The target is peptidase M15 from Vibrionaceae, or possibly one domain of it.

Target sequence: MPIEGKYFKAHELACKCCGKHGVTQDLVNRLDLLRELWGKPIVLSSAYRCRNHPEERHKDTVGRHVQGIAVDIKYTGGELIELIALAKSLGFKGFGIAKTFLHIDLRKQDRYSVWFYN

Starting binder, a 69-residue minibinder: MNLSDEQREFFAELYRAIREAAKKLGMSDEDADALATLFVEMALESNEIEVELSFGDDTFVAYFSLEVQ

Here is the predicted structure of the unmutated complex.
Amino acid sequence: MPIEGKYFKAHELACKCCGKHGVTQDLVNRLDLLRELWGKPIVLSSAYRCRNHPEERHKDTVGRHVQGIAVDIKYTGGELIELIALAKSLGFKGFGIAKTFLHIDLRKQDRYSVWFYN
Amino acid sequence: MNLSDEQREFFAELYRAIREAAKKLGMSDEDADALATLFVEMALESNEIEVELSFGDDTFVAYFSLEVQ
């Protein structure tokens, strides 16, 4: 049975290229909490990615989307800062900033990793 | 909080780097300042942060760590 949350259904969490499921229960549980704290709909542009996904198949390393511990969240305007602060409070450690989406992930480490997409 | 001169310089460099990257992404001055402030606070919380910045065609990855006295 595919993993899903109160606010995030299985089809929203599945790989967009093949429909396979692969998110962890821990990720979904924390996403539900993020949605509760955010108080508004959260729209994912990506969640689980299979190894054949166009953004993953060229990588030498296994990405956090392939590990089932990452999502990309669509945002507009000034939503970014609060989304990062809330995700930080929920234990997310990886933060990738793009113009139109925010990547967050639950990588196992004590430090934060932050980056910008081109 | 009392920070050494070296720690203050480190956080100032981190702040400027994040702010410049945010501005290049198209963020307003206000939002870029807020983001840089947040990332400095995150680095203070854990005494370290890993940062990847891209400038033109080059990508630089840096690991920032502070010793706590």
């Amino acid at each position: 049975m595919p993993i899903e949350g109160k606010y995030f259904k299985a089809h929203e969490l599945a790989c967009k290229c093949c429909g396979k499921h692969g998110v962890t229960q821990d990720l979904v549980n924390r996403l539900d909490l993020l949605r509760e704290l955010w108080g508004k709909p959260i729209v994912l542009s990506s969640a689980y990615r299979c190894r054949n996904h166009p953004e993953e198949r060229h990588k030498d390393t296994v990405g956090r989307h392939v590990q089932g511990i990452a999502v990309d969240i669509k945002y507009t305007g000034g939503e970014l800062i609060e989304l990062i602060a809330l995700a930080k409070s929920l234990g997310f450690k990886g933060f990738g900033i793009a113009k139109t989406f925010l990547h967050i992930d639950l990588r196992k480490q004590d430090r934060y990793s932050v980056w910008f997409y081109n | 909080m009392n920070l050494s001169d070296e720690q203050r310089e480190f956080f100032a460099e981190l702040y400027r780097a994040i702010r410049e990257a945010a501005k290049k992404l198209g963020m307003s001055d206000e939002d870029a300042d807020a983001l840089a402030t947040l990332f400095v606070e995150m680095a203070l919380e854990s005494n370290e942060i890993e940062v990847e910045l891209s400038f033109g065609d080059d990508t630089f990855v840096a690991y920032f760590s502070l010793e706590v006295q």

The site spans a target helix carrying L80, I81, I84 and K88, a strand carrying F95 and I97, and an exposed strand running from Y112 to F116, just after R111. The binder lays its first two helices against this surface and pairs its first strand with the exposed one.

Every structure and binding outcome here comes from computation, not experiment. Each trial modifies the best design so far, called the parent, and swaps always refer to binder residues.

## Trial 1: E50M

E50, on the binder's first strand, forms a salt bridge with target R111 and a hydrogen bond with S113. Applied to the parent, E50M is predicted to be binding-neutral. Methionine loses both interactions but keeps the backbone hydrogen bonds to target Y112 and V114, and binder E52 gains one to F116. Strand pairing may matter more here than the side chain.

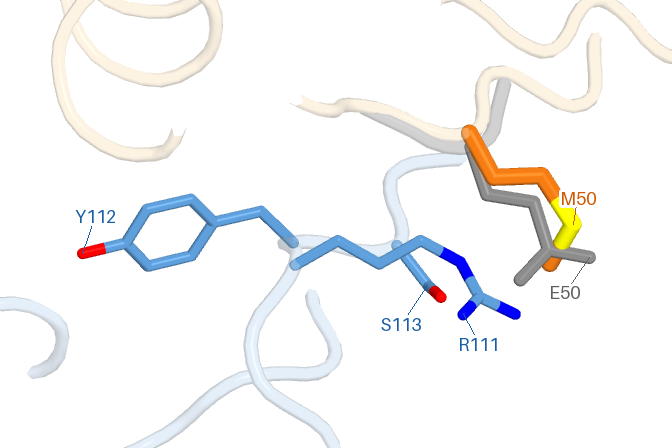
E50M beside target R111, Y112 and S113, with the old side chain gray, the new one orange and target residues blue. These views use one predicted model apiece and draw its polar contacts as dashes; the text follows the consensus of the predictions, so the two can differ.

## Trial 2: V51L

V51, next along the strand, rests on target V114. Carrying V51L, the binder is predicted to bind about as well as the parent. Leucine also reaches target F116, so there seems to be room for a longer side chain but little reward. The parent stays.

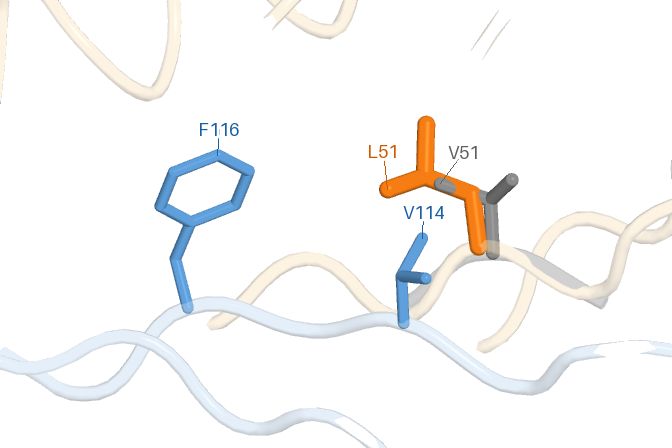
V51L with target V114 and F116.

## Trial 3: S46A

S46, at the end of the second helix, sits against target Y112. If we introduce S46A, the model shows steady binding. Alanine keeps that contact, although binder E45 loses its hydrogen bond and packing with Y112. The serine hydroxyl appears dispensable.

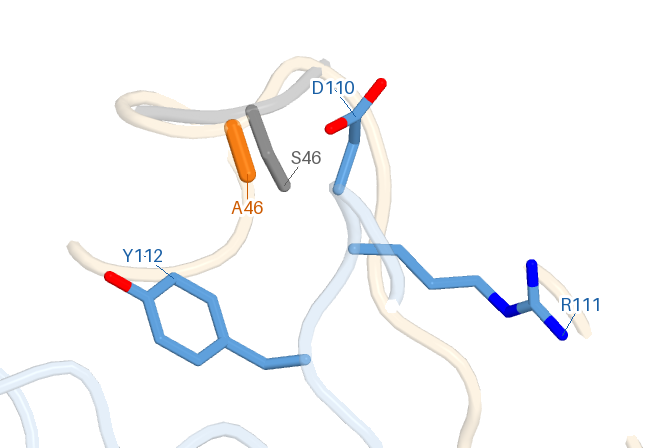
S46A with target D110, R111 and Y112.

## Trial 4: L35K

The change is L35K, at a second-helix position that touches target I81 and F116. The predicted hold on the target is far looser. No reliable bound arrangement emerges, so there are no new contacts to read. The likely cause is the cost of burying a charge among nonpolar side chains.

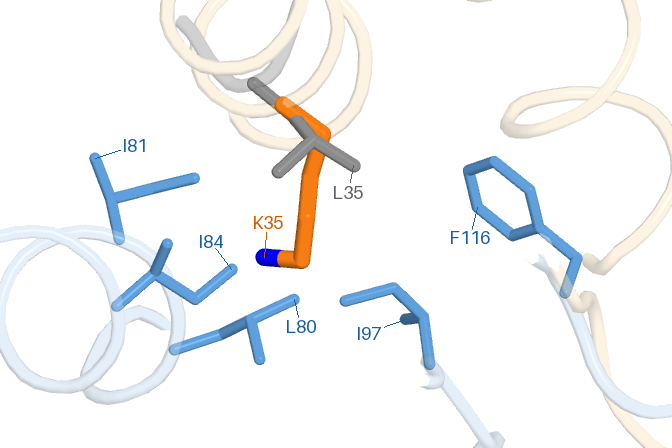
L35K, laid onto the parent's pose, with target L80, I81, I84, I97 and F116.

## Trial 5: R16D, M27F, F60Y

M27, in the loop between the helices, touches target L80, while R16 and F60 have no lasting target contact. In the modelled complex, the variant with all three swaps binds less favorably than the parent. F27 extends to target I97 and K99, but binder L25 loses I97 and L35 shifts from F116 to L80. The ring may displace its neighbors, though the other swaps could act through the binder's fold.

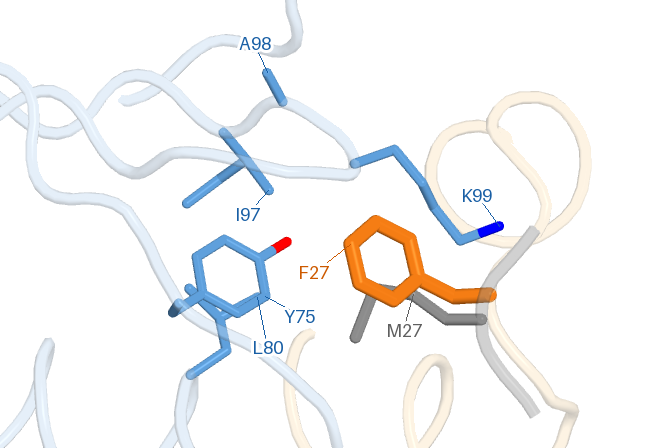
M27F with target Y75, L80, I97, A98 and K99.

## Trial 6: F39Y, S46D, L53W

F39, in the second helix, lies against target I84, I97 and V114; S46 touches Y112, and the strand residue L53 touches F116. Under these swaps, predicted binding is far worse. Y39 trades I84 for F116, W53 makes no stable contact, and D46 forms a salt bridge with target K93. A hydroxyl in a nonpolar pocket and the lost leucine packing are both plausible costs.

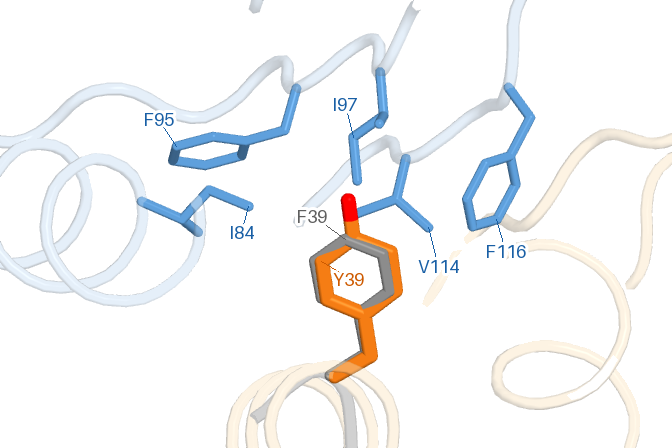
F39Y with target I84, F95, I97, V114 and F116.

## Trial 7: L25I, E50M, S54V

L25, ending the first helix, touches target I97, A98, K99 and F116. E50 pairs with R111, and S54 only grazes F116 and N118. Applied together, the swaps leave predicted binding about level. I25 retains only F116, M50 keeps its backbone bonds, and V54 remains peripheral. The lost side-chain contacts appear inexpensive, and the starting design is still the parent.

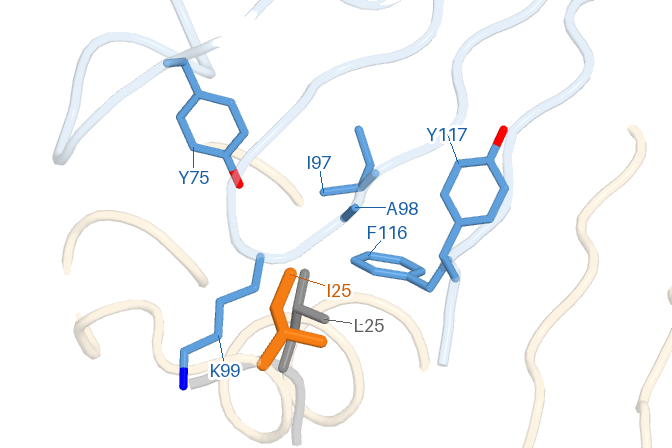
L25I with target Y75, I97, A98, K99, F116 and Y117.

## Trial 8: A43G, V51L, E52R

A43, in the second helix, has no persistent target contact. V51 touches target V114, and E52 bonds to the V114 backbone while lying against W115. Carrying these swaps, the design is predicted to be a stronger binder, and it becomes the parent.

L51 and R52 keep the same partners, so the contacts do not explain the gain. Arginine can stack favorably on tryptophan, and V51L alone was neutral, but nothing separates E52R from A43G or from a joint effect.

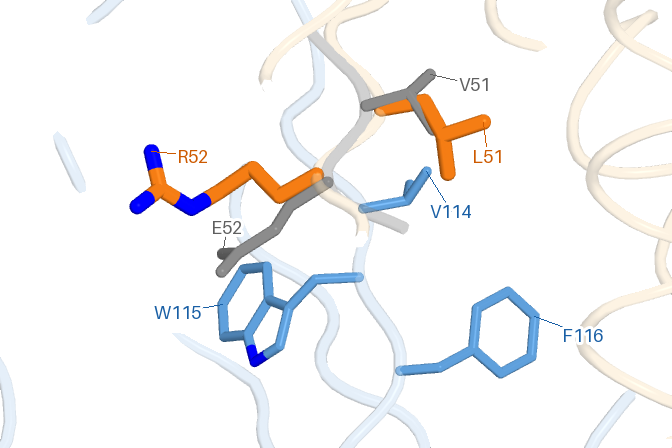
E52R and V51L with target V114, W115 and F116.

## Trial 9: M42W, I49Y, R52V

M42, in the second helix, meets target K88, F95 and Y112. On the strand, I49 touches Y112 and V114, and R52 lies on W115. If we introduce these swaps, we see much looser predicted binding. W42 adds I84, Y49 loses V114, and V52 keeps W115, while binder E45 loses its hydrogen bond to Y112. Two large rings may crowd this corner, though removing the arginine could also contribute.

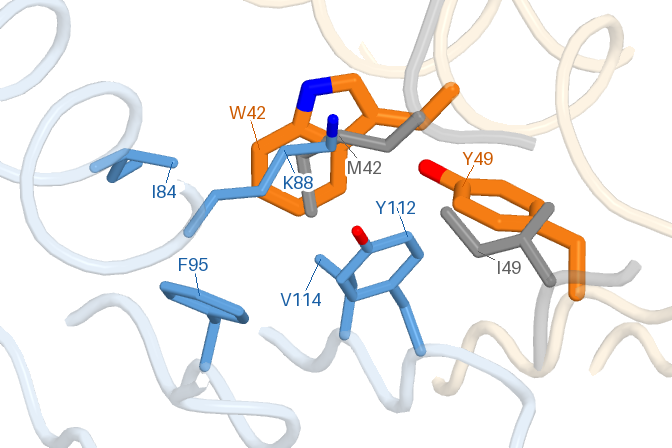
M42W and I49Y with target I84, K88, F95, Y112 and V114.

## Trial 10: D31S

The change is D31S, early in the second helix, where aspartate brushes target G77, G78 and I81. The computed hold is neither tighter nor looser. Serine only skims I81, suggesting that this rim position contributes little.

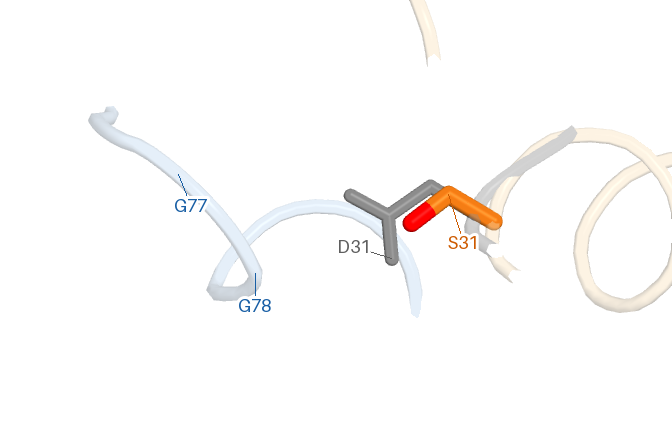
D31S with target G77 and G78.

## Trial 11: E45F, E48H, I49V

E45, in the second helix, forms a salt bridge with target K88 and a hydrogen bond with Y112. E48 lies against R111, and I49 against Y112 and V114. In the modelled complex, this variant binds far less favorably than the parent. H48 stays on R111, but F45 has no lasting contact and V49 hardly reaches its partners. Losing polar anchoring and nonpolar packing together probably accounts for the drop.

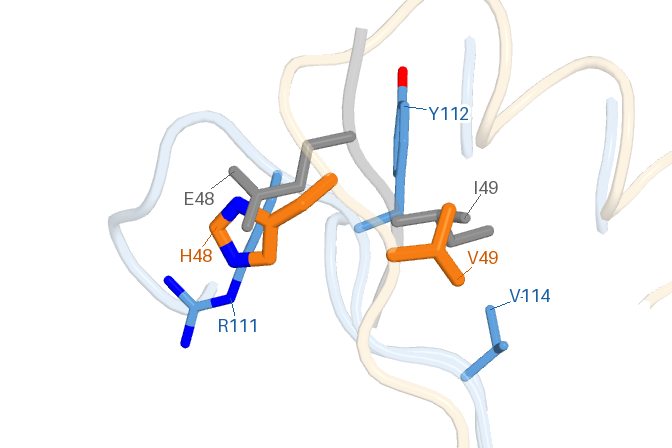
E48H and I49V with target R111, Y112 and V114.

## Trial 12: L25I

In the current parent, L25 touches target I97, A98 and K99. Under L25I alone, predicted binding is essentially unaffected. Isoleucine contacts F116 instead, and binder L35 picks up L80. As in trial 7, this edge seems to accept either nonpolar shape, and leucine stays.

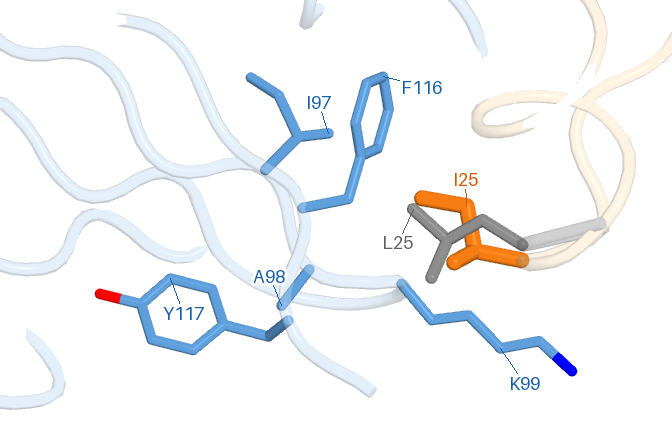
L25I with target I97, A98, K99, F116 and Y117.

## Trial 13: M27E, L35I, L51I

M27 touches target L80, L35 touches I81 and F116, and L51 touches V114. Applied to the parent, these swaps strongly disfavor binding in the prediction. E27 only brushes Y75 and L80, I35 exchanges F116 for L80, and I51 keeps V114. A charge beside L80 and altered branching at position 35 are both likely liabilities, with neither isolated.

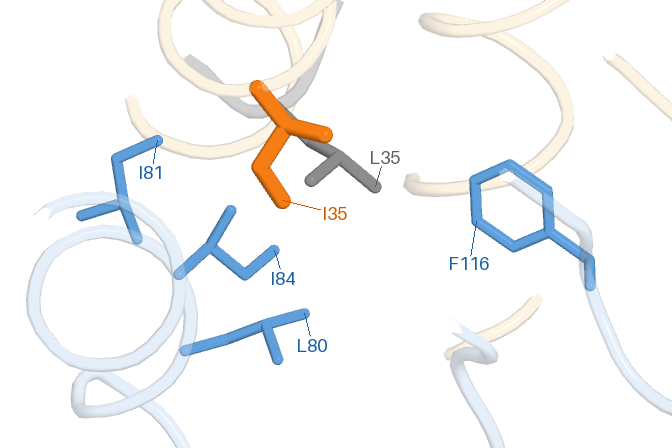
L35I with target L80, I81, I84 and F116.

## Trial 14: L35V

This swap alters only L35, which spans target I81 and F116. Carrying L35V, the design is predicted to be a weaker binder than the parent. Valine keeps I81 and gains I97 but loses F116, even as binder F39 picks that ring up. Leucine's reach probably matters, and valine, branched next to the backbone like isoleucine, is also less suited to a helix.

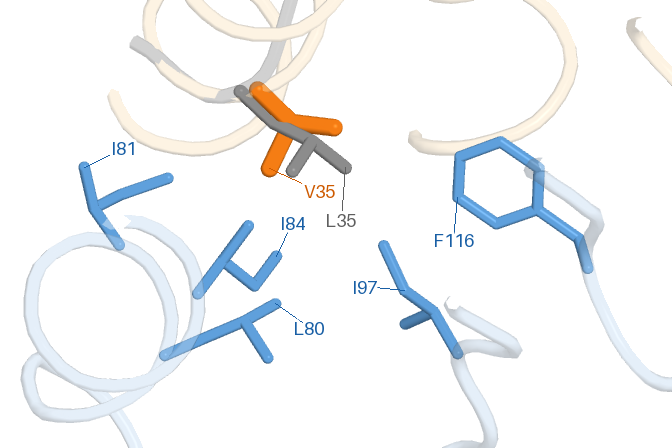
L35V with target L80, I81, I84, I97 and F116.

## Trial 15: S46D

S46 rests against target Y112. If we introduce S46D by itself, the model shows looser binding. Aspartate keeps Y112 and forms a salt bridge with target K93, so the contact changes do not explain the loss. Since alanine was tolerated, stripping water from a carboxylate here may cost more than the bridge returns.

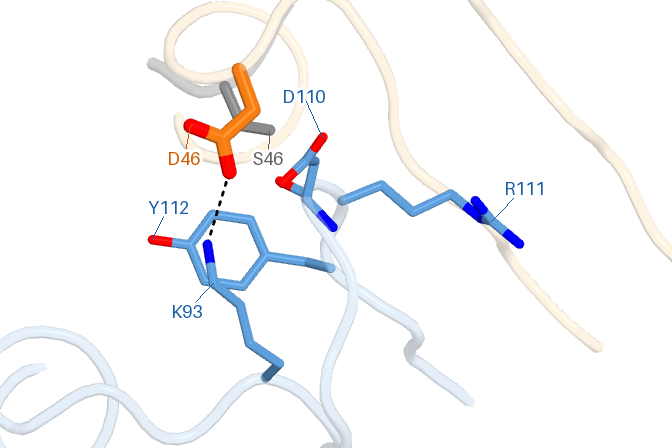
S46D with target K93, D110, R111 and Y112.

## Trial 16: A21G, L38M, F39Y

The changes fall on A21, which touches target F116 from the first helix, L38, which touches I84, and F39, which touches I84, I97 and V114. The predicted hold is far looser. G21 nearly loses F116, M38 adds I81, and Y39 keeps the same partners. Glycine removes packing and can destabilize a helix, while the tyrosine hydroxyl may be poorly accommodated.

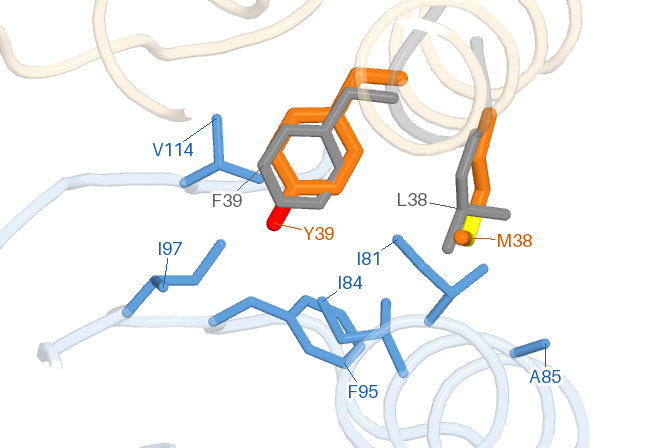
F39Y and L38M with target I81, I84, A85, F95, I97 and V114.

## Trial 17: I18V

I18, in the first helix, sits against target F116. In the modelled complex, the I18V variant binds more favorably and becomes the parent. Valine keeps F116, and binder E48 gains a salt bridge with target R111. Trimming the side chain may let the binder settle more closely, although the link to the new bridge is uncertain.

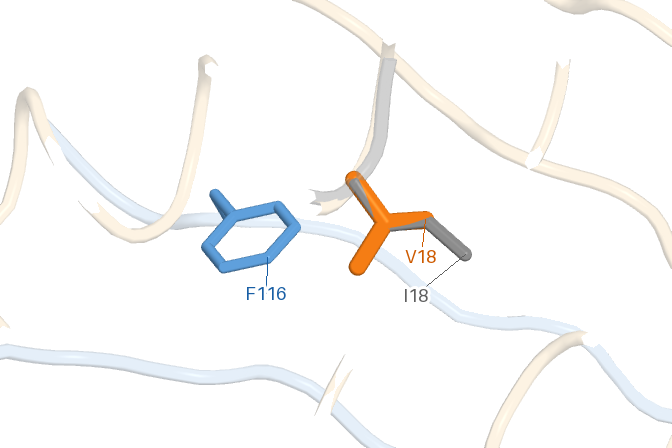
I18V with target F116.

## Trial 18: L25V, F39Y, E48I

L25 touches target I97, A98, K99 and F116, F39 touches I84, I97, V114 and F116, and E48 pairs with R111. Under these swaps, predicted binding is far worse, and the model cannot place the binder with confidence. Isoleucine cannot make the salt bridge, and valine has less reach than leucine. F39Y is suspect because every variant containing it drops sharply, but it never appears alone.

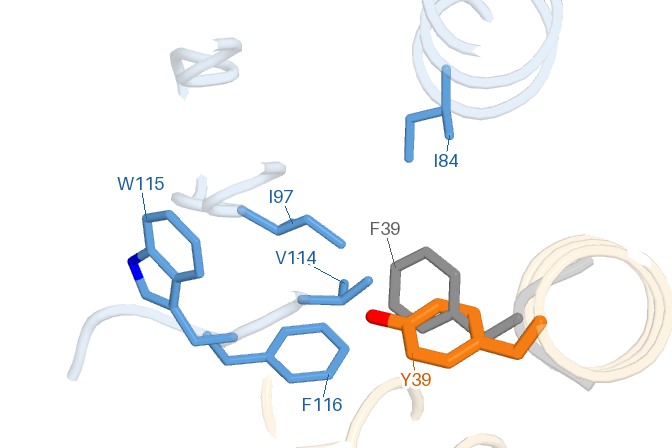
F39Y with target I84, I97, V114, W115 and F116.

## Trial 19: E20N, E50M, S54V

E20, in the first helix, has no steady partner on the target. E50 pairs with target R111 and S113, and S54 grazes N118. Applied to the parent, the swaps are predicted to disfavor binding. M50 keeps its backbone bonds and lies against R111, but both E50's and E48's salt bridges are gone. N20 and V54 add little contact.

E50M and S54V were tolerated together in trial 7. This parent may depend more on charge pairing with R111, or E20N may be responsible.

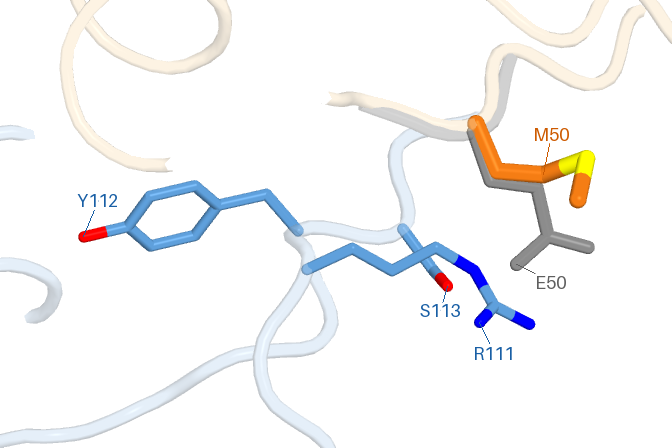
E50M with target R111, Y112 and S113.

## The final design

The best design comes from trial 17 and carries I18V, A43G, V51L and E52R. It is predicted to bind better than the start, with a confidently modelled interface.

Final sequence: MNLSDEQREFFAELYRAVREAAKKLGMSDEDADALATLFVEMGLESNEIELRLSFGDDTFVAYFSLEVQ

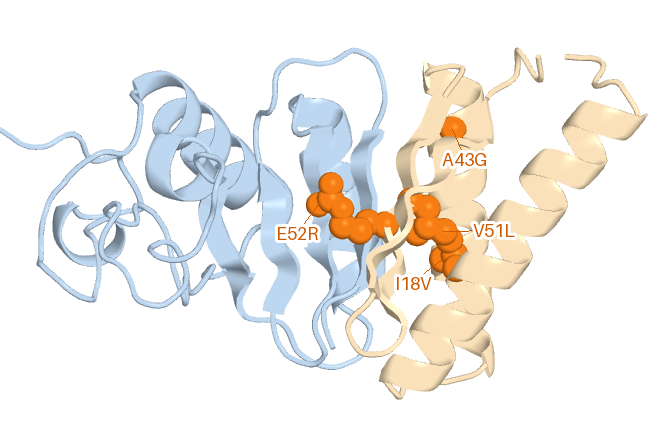
The final complex, with the target pale blue, the binder pale orange and the side chains changed from the start as orange spheres.

## What the target wants

The predictions favor a closely fitted nonpolar face over target I81, I84, I97, V114 and F116. Leucine at binder position 35 has the clearest support, and valine is preferred to isoleucine at 18. A21, M27, L38, F39, M42 and I49 are worth retaining, though the evidence comes from combined swaps. Positions 25 and 51 tolerate modest nonpolar substitutions.

The favored design also pairs its strand with the backbone of target Y112 and V114 and lays R52 against W115. Its glutamates meet the target's positive rim, E45 at K88 and E48 and E50 at R111, although E50 was replaceable in the starting design. Position 46 suits a small, uncharged residue.

The predictions argue against lysine or valine at 35 and aspartate at 46. Less directly, they warn against tyrosine at 39, a charge at 27, and large rings at 42 and 49. Extra contacts, even a new salt bridge, do not by themselves improve predicted binding to this target.